Mutations in a minibinder against ribosome-binding factor A

The target is ribosome-binding factor A from Bradymonadales, a bacterial protein that helps the small ribosomal subunit mature. The site spans a helix near its N-terminus, a neighbouring strand and loops, and a leucine-rich helix near its C-terminus.

Target sequence: MAHSKRGYKRSTRVAQQLHEVIAMLLLSDVDDPRVQKVQVISVEVSPDLTNAKIFYVMLDQREADPKTQAGLERIEGYLKHEIGKQLDLRYMPHLTFIYDESVERGRHMDELLSNLDIPEEDV

Starting binder, a helical protein of 93 residues: PGFPEILKKLKRLFKEQAKVVKKLAKDKENYKKYEKEFKKLHKEAVKALKQLFAMGELTPEEIIMFLQVFNVLKYYNWKYVQEGKAIEKARNQ

Predicted starting complex, target first:
């Protein structure tokens, strides 16, 4: 019964792993301007591990962009391939990209850099 | 190398990336140089973060914060590179 009791915990763990892998792939391996500005803010995985919702925002705008959505969907196959190489998943979940209108972003960018002790450069 | 060493390396790389972006913002005509420097530092920072992920010692809050720093630095580098390209194009016309 350990596997059935851990199903919910596994979906949360898988969601965290997917968040990390997808965010890193978008940061390192994708140069398409349509998706380069995407910030993945959370991932939700269904309890049966068959579906993953990838919630995202864009740094330079506050509303959905069909070109960005299409770009994400176009690279889904690439993302699934790389996820399969990096994670030991029994089944690859379906990925659905969802723009999250409710999240404020782009504010406090200078504050964020300051909180990481990144010094301002003197001229 | 252990977790504290790799964490220090990642923070140093963020500081170096921020310096490159700030220099680029003030010297956009040389955007090709700064873009090359940024990409090198970015690749190293990605590698360090992957090592930290594999160790499993980062809190969820630290993961989100580090990913946000990556996104902000990458965005401003891209933005200023585009501005540098626009300056070059205007001068070549």
């Amino acid at each position: 019964m350990a596997h059935s009791k851990r199903g919910y915990k596994r979906s949360t763990r898988v969601a965290q792993q997917l968040h990390e892998v997808i965010a890193m792939l978008l940061l390192s391996d994708v140069d398409d301007p349509r998706v380069q500005k995407v910030q993945v803010i959370s991932v939700e995985v269904s309890p049966d591990l068959t579906n993953a919702k990838i919630f995202y925002v864009m740094l330079d705008q506050r509303e959905a962009d069909p070109k960005t959505q299409a770009g994400l969907e176009r690279i889904e196959g690439y993302l699934k391939h790389e996820i399969g190489k990096q994670l030991d998943l029994r089944y690859m979940p379906h990925l659905t990209f969802i723009y999250d209108e409710s999240v404020e972003r782009g504010r406090h960018m200078d504050e964020l850099l300051s909180n990481l002790d990144i010094p301002e450069e003197d001229v | 190398p252990g977790f504290p060493e790799i964490l220090k390396k990642l923070k140093r790389l963020f500081k170096e990336q921020a310096k490159v972006v700030k220099k680029l913002a003030k010297d956009k005509e040389n955007y090709k140089k700064y873009e090359k420097e940024f990409k090198k530092l970015h690749k190293e920072a990605v590698k360090a973060l992957k090592q930290l992920f594999a160790m499993g010692e980062l809190t969820p809050e630290e993961i989100i914060m580090f990913l946000q720093v990556f996104n902000v630095l990458k965005y401003y580098n891209w933005k200023y590179v585009q501005e540098g390209k626009a300056i070059e194009k205007a001068r070549n016309q």

All structures and binding changes here come from computer prediction, with nothing measured in a laboratory. Each mutation is made in the parent, the best design so far.

Design 1. The binder's Phe53, on helix 2, rests against the target's Glu20 and Met24. Does Phe53→Asp weaken binding? Prediction: Yes, it does. No reliable bound arrangement emerges, probably because aspartate removes nonpolar cover from Met24 and brings a negative charge near Glu20.

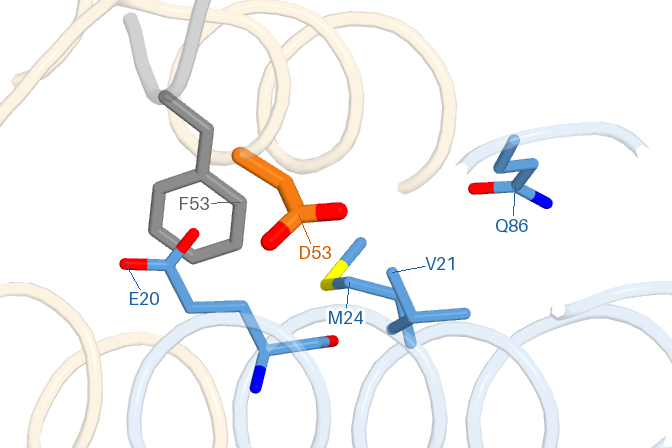
Phe53→Asp overlaid on the parent's pose, with the old side chain gray, the new one orange, and target residues including Glu20 and Met24 blue. The close-ups each come from a single predicted structure, whose polar contacts are dashed; only those that persist from model to model count as bonds in the text.

Design 2. Lys22, on binder helix 1, has no lasting contact with the target. In which direction does Lys22→Phe shift affinity? Prediction: Neither; affinity is likely unchanged, and the parent stays. The ring meets the target's Met109, and binder Tyr75 gains a hydrogen bond to target Asp60, without evident benefit.

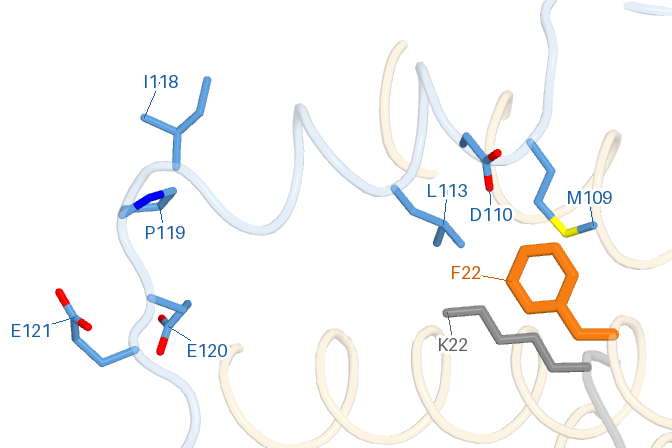
Lys22→Phe, with target residues including Met109, Leu113 and Ile118.

Design 3. Ile63, on binder helix 3, lies against the target's Glu20. Would you expect Ile63→Arg to loosen the binder's hold? Prediction: Yes, it loosens. Although arginine could pair with glutamate, the binder can no longer be placed with confidence. A compact nonpolar side chain may fit here better than a long, charged one.

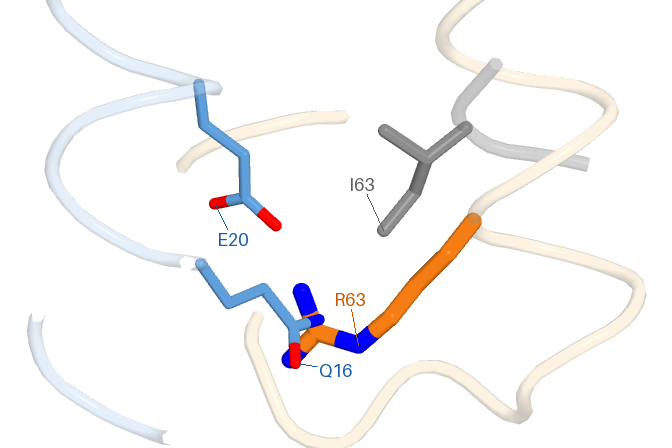
Ile63→Arg overlaid on the parent's pose, beside target Gln16 and Glu20.

Design 4. Does Phe53→Trp, enlarging the binder ring that touches target Glu20 and Met24, weaken binding? Prediction: Yes, it does. The bound arrangement becomes uncertain. Tryptophan is still aromatic and largely nonpolar, so its extra bulk is the likely problem.

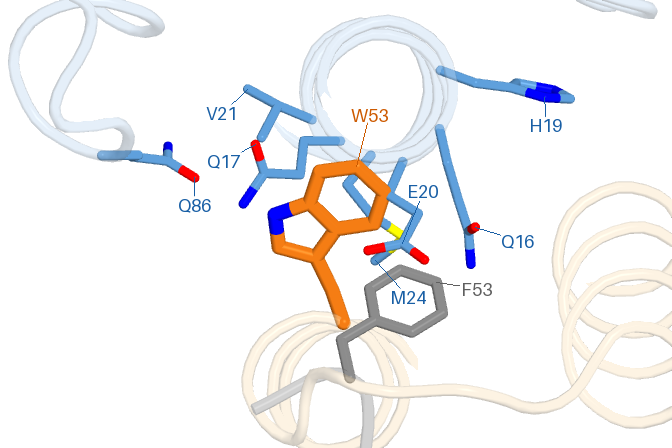
Phe53→Trp overlaid on the parent's pose, with target residues including Glu20, Val21 and Met24.

Design 5. Phe14, on binder helix 1, leans on the target's Leu116. Which way does Phe14→Thr move affinity? Prediction: Downward; affinity likely drops. No convincing complex forms in the model, perhaps because threonine is too short and polar to cover that leucine.

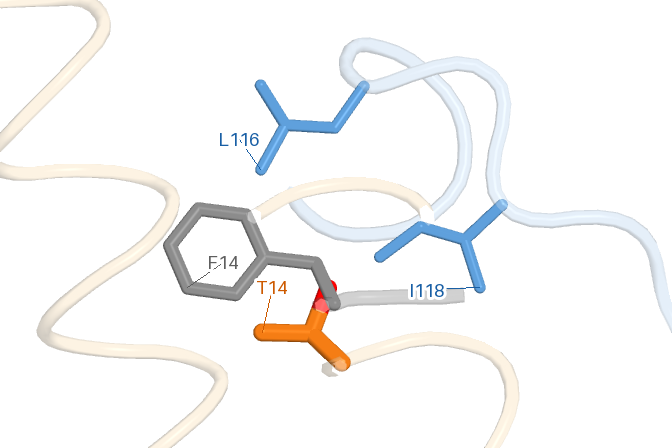
Phe14→Thr overlaid on the parent's pose, near target Leu116 and Ile118.

Design 6. Lys23, on binder helix 1, makes no consistent target contact. Would you expect Lys23→Asn to loosen the hold? Prediction: No, the hold is about the same. Asparagine also finds no partner, which may explain the tolerance. Elsewhere, binder Tyr75 bonds to target Asp60 and binder Trp78 meets target Pro33, while binder Ile63 leaves target Glu20.

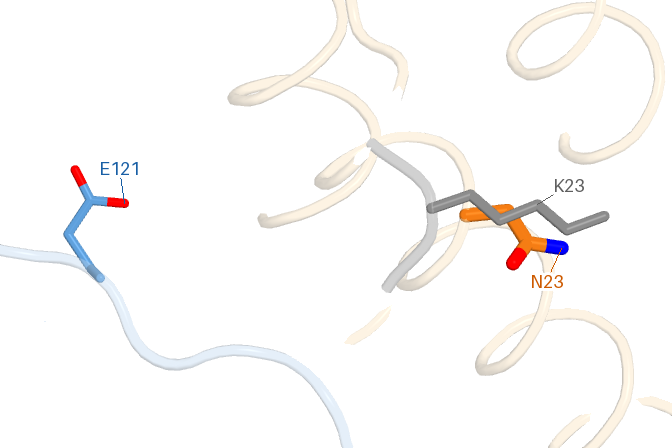
Lys23→Asn, shown with target Glu121.

Design 7. Lys26, further along the same helix, also lacks a regular target partner. Does Lys26→Met weaken binding? Prediction: No, binding looks unaffected, and the starting binder remains the parent. Binder Gln68 picks up target Leu112, but the methionine itself apparently has no surface to settle against.

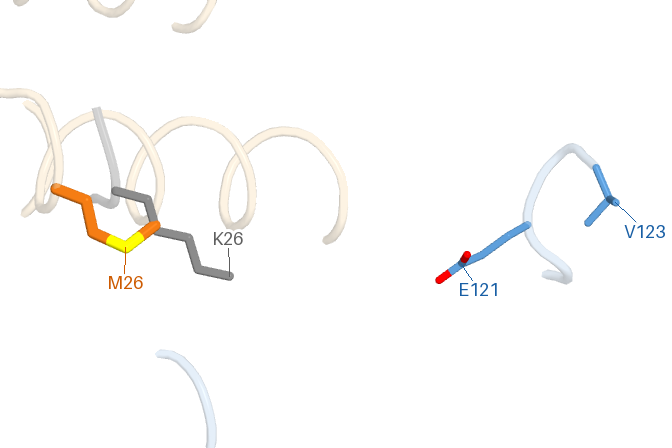
Lys26→Met, shown with target Glu121 and Val123.

Design 8. Val69, on binder helix 3, touches the target's Leu116. In which direction does Val69→Lys shift affinity? Prediction: Upward; affinity likely rises, and this design becomes the parent. Lysine still touches Leu116, but the binder shifts: its Gln68 meets target Gln39, its Val72 meets target Leu113, and its Tyr75 hydrogen-bonds to target Asp60. Lysine's long hydrocarbon stem may preserve the nonpolar contact while letting the helix seat better.

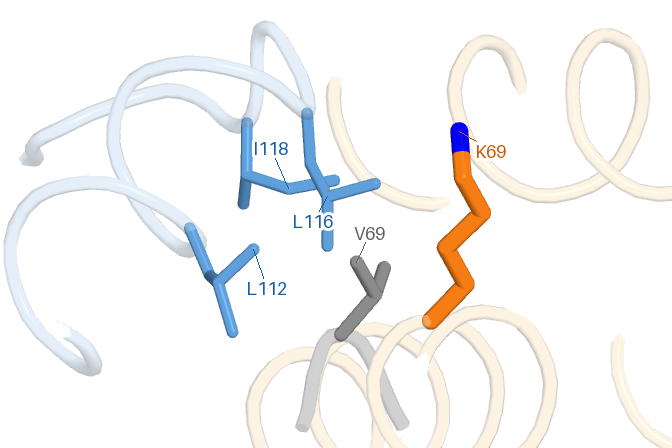
Val69→Lys, with target Leu112, Leu116 and Ile118.

Design 9. Ile64, on binder helix 3, only grazes the target's His19 and Ile41. Would you expect Ile64→Phe to loosen the hold? Prediction: No, the hold is essentially unchanged. The ring merely brushes Ile41, so its added surface seems to go unused. Binder Leu67 gains target His19, while binder Ile63 loses target Glu20.

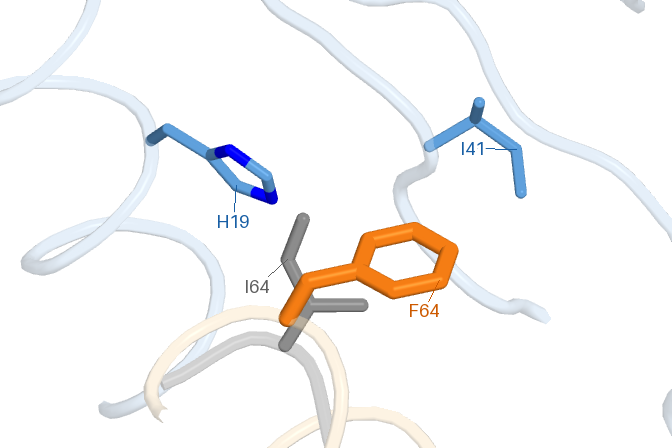
Ile64→Phe, with target His19 and Ile41.

Design 10. Leu73, on binder helix 3, has no persistent target contact. Does Leu73→Phe weaken binding? Prediction: No, binding looks much the same. The ring reaches target Leu116, and binder Lys74 gains a hydrogen bond to the backbone of target Val30. The contacts do not explain why this brings no advantage.

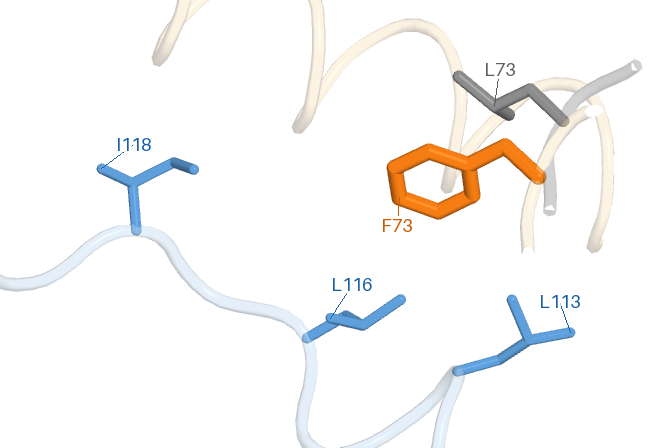
Leu73→Phe, with target Leu113, Leu116 and Ile118.

Design 11. Gln68, on binder helix 3, sits against the target's Gln39 and Leu112. Which way does Gln68→His move affinity? Prediction: Neither way; affinity is likely unchanged, leaving design 8 as the parent. Histidine keeps both partners and adds target Met109 and Leu113, while binder Ile63 loses target Glu20. Touching more residues need not mean fitting them better.

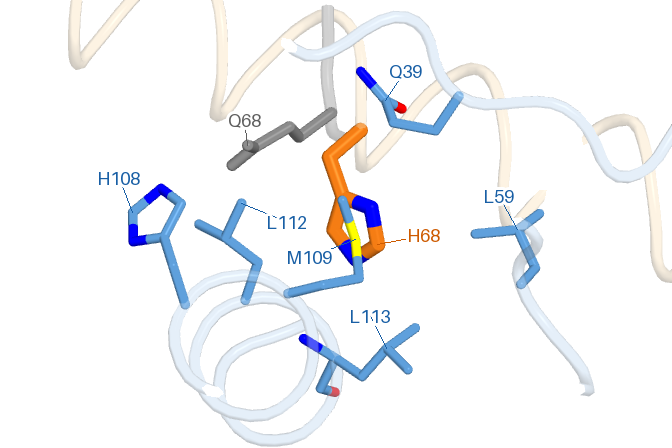
Gln68→His, with target residues including Gln39, Met109, Leu112 and Leu113.

Design 12. Phe70, on binder helix 3, presses against the target's Leu27. Would you expect Phe70→Leu to loosen the hold? Prediction: No, it tightens it greatly, and this design becomes the parent. Leucine keeps the Leu27 contact. The binder's Pro60, Ile64 and Leu67 now settle on target Gln16, His19 and Glu20 respectively, while binder Phe53 leaves Glu20. The smaller side chain probably lets helix 3 lie closer along the target helix.

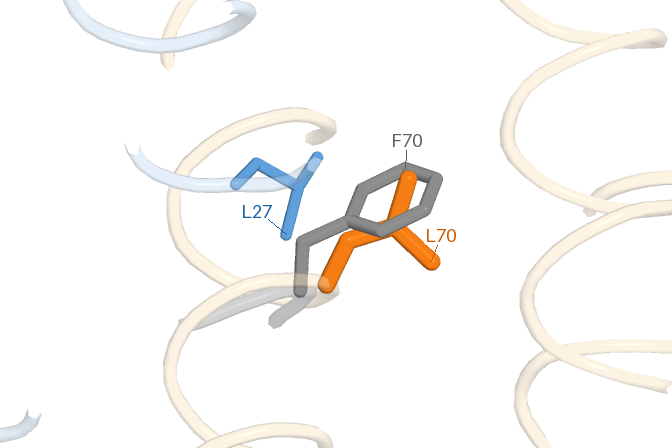
Phe70→Leu, beside target Leu27.

Design 13. The binder's Ile64 now rests on target His19. Does Ile64→Gln weaken binding? Prediction: Yes, it does. Glutamine only skims His19 and the target strand from Gln39 to Ile41. Despite gains elsewhere, binder Pro60 and Leu67 lose their new contacts, and binder Gln68 loses a backbone hydrogen bond to Gln39. Since phenylalanine is tolerated in design 9, polarity is a plausible cause.

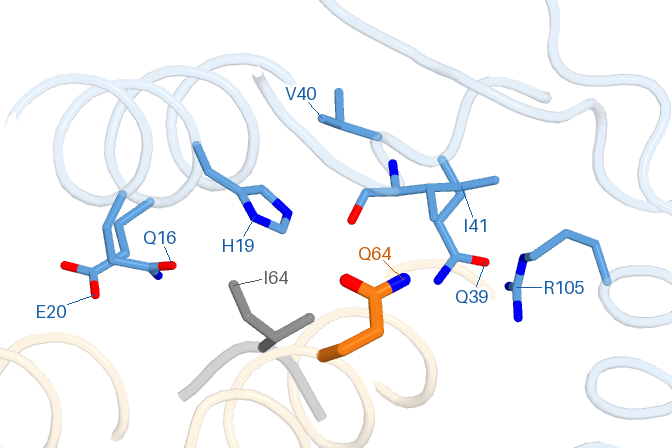
Ile64→Gln, with target residues including His19, Gln39, Val40 and Ile41.

Design 14. Leu49, on binder helix 2, contacts the target's Met24. In which direction does Leu49→Phe shift affinity? Prediction: Neither; affinity likely stays level. The ring makes only glancing contact with Met24, and the binder's His42, Lys50 and Leu67 each give up some packing. This part of the interface seems to tolerate rearrangement.

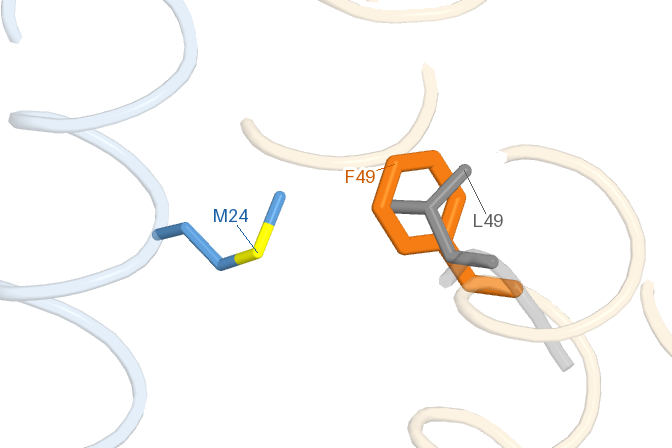
Leu49→Phe, beside target Met24.

Design 15. In this parent, the binder's Phe14 no longer touches the target consistently. Would you expect Phe14→Ile to loosen the hold? Prediction: No, the hold is about the same. Isoleucine lightly brushes target Leu116 and, among other shifts, binder Lys74 forms a salt bridge with target Asp31. The contrast with threonine may reflect isoleucine's nonpolar character, or a parent that depends less on this position.

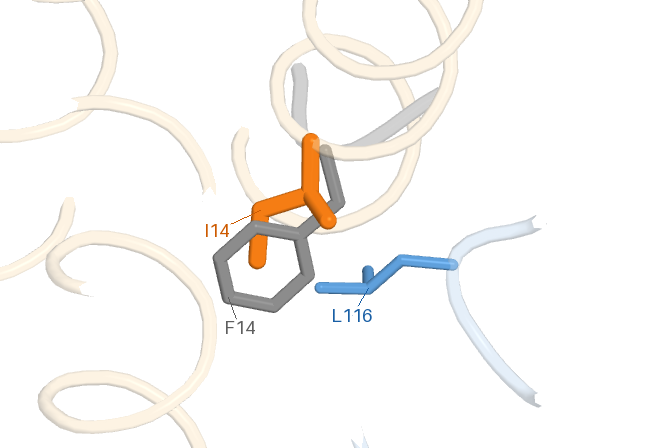
Phe14→Ile, near target Leu116.

Design 16. Leu67, on binder helix 3, nestles among the target's Glu20, Ala23 and Met24. Does Leu67→Phe weaken binding? Prediction: Yes, severely. The ring touches the same residues, but binder Lys74 loses its packing against target Leu27. The hollow over the small alanine probably cannot take a ring without pushing the helices apart.

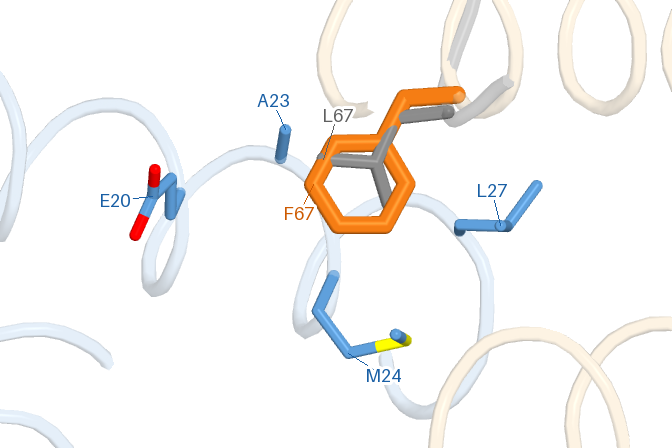
Leu67→Phe, with target Glu20, Ala23, Met24 and Leu27.

Design 17. With design 12 still the parent, binder Phe53 lies against target Met24. Which way does Phe53→Met move affinity? Prediction: Upward; affinity likely rises, and the mutation is carried forward. Methionine touches target Glu20 and Met24 only faintly, so the contacts do not explain the gain. Together with the aspartate and tryptophan designs, it suggests a preference for a flexible nonpolar side chain of moderate size.

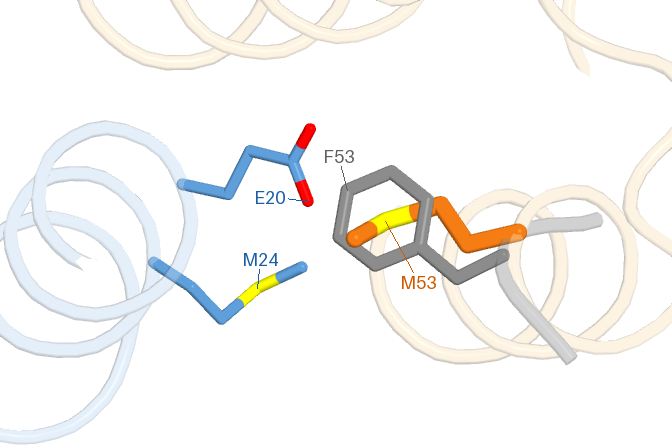
Phe53→Met, with target Glu20 and Met24.

Design 18. Tyr75, on binder helix 3, lies across the target's Gln36, Lys37, Leu59 and Asp60, hydrogen-bonding to the last. Would you expect Tyr75→Asp to loosen the hold? Prediction: Yes, it loosens sharply. Aspartate retains only Lys37 and Leu59. Its neighbours gain some packing, but binder Asn71 loses its hydrogen bond to the backbone of target Val38. Losing the ring and placing a negative charge near Asp60 probably both contribute.

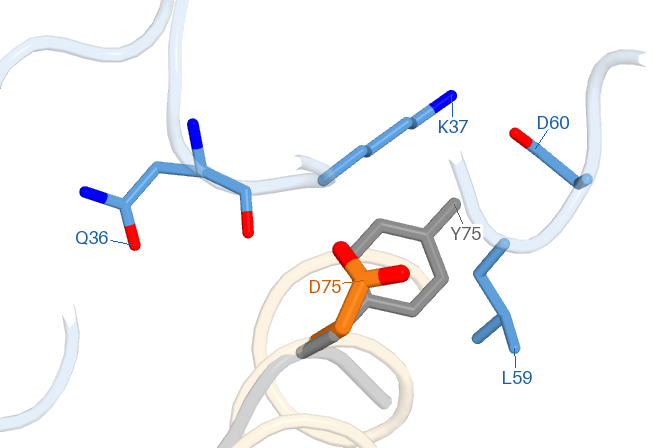
Tyr75→Asp, with target Gln36, Lys37, Leu59 and Asp60.

Design 19. Lys50, on binder helix 2, rests on the target's Met24. Does Lys50→Arg weaken binding? Prediction: No, binding looks unaffected, and the parent stays. Arginine keeps the contact, probably because it offers a similar long stem and positive tip.

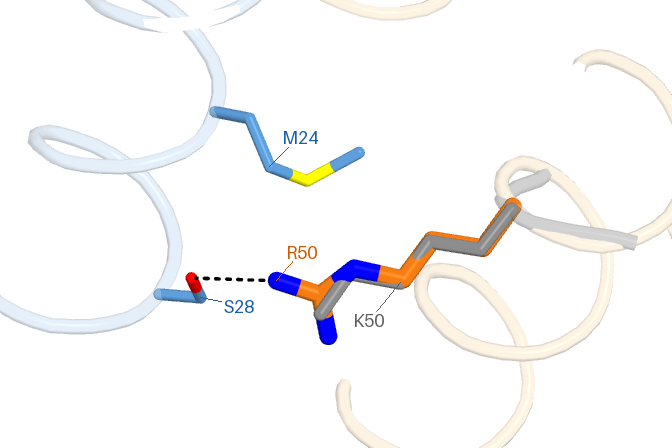
Lys50→Arg, with target Met24 and Ser28.

The best overall is design 17, which combines Val69→Lys, Phe70→Leu and Phe53→Met and is predicted to bind far better than the starting binder.

Final sequence: PGFPEILKKLKRLFKEQAKVVKKLAKDKENYKKYEKEFKKLHKEAVKALKQLMAMGELTPEEIIMFLQKLNVLKYYNWKYVQEGKAIEKARNQ

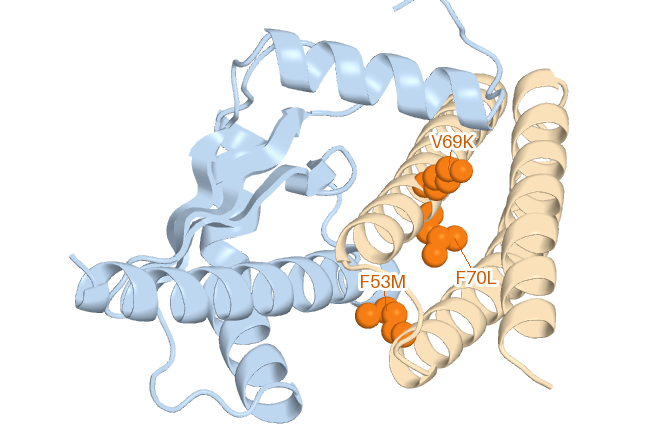
The whole final complex, with the target pale blue, the binder pale orange, and binder side chains Met53, Lys69 and Leu70 as orange spheres.

What does this target want from a binder? The predictions favor an interface carried mainly by helix 3, with medium-sized nonpolar side chains facing the target helix from Gln16 to Leu27. On the binder, that means leucine at 67 and 70, isoleucine at 63, a nonpolar residue at 64, and methionine at 53 on helix 2. They also favor lysine over valine at 69, beside target Leu116, and tyrosine at 75, against the loops around target Lys37 and Asp60. In the final model, binder His42, Gln68, Asn71 and Lys74 add hydrogen bonds to the target's backbone.

The predictions disfavor extra bulk (phenylalanine at 67 or 70, tryptophan at 53), aspartate at 53 or 75, arginine at 63 and glutamine at 64, as well as threonine at 14 where that position meets the target. The mutations tried at binder positions 22, 23, 26, 49, 50, 68 and 73 make little predicted difference, even when they add contacts.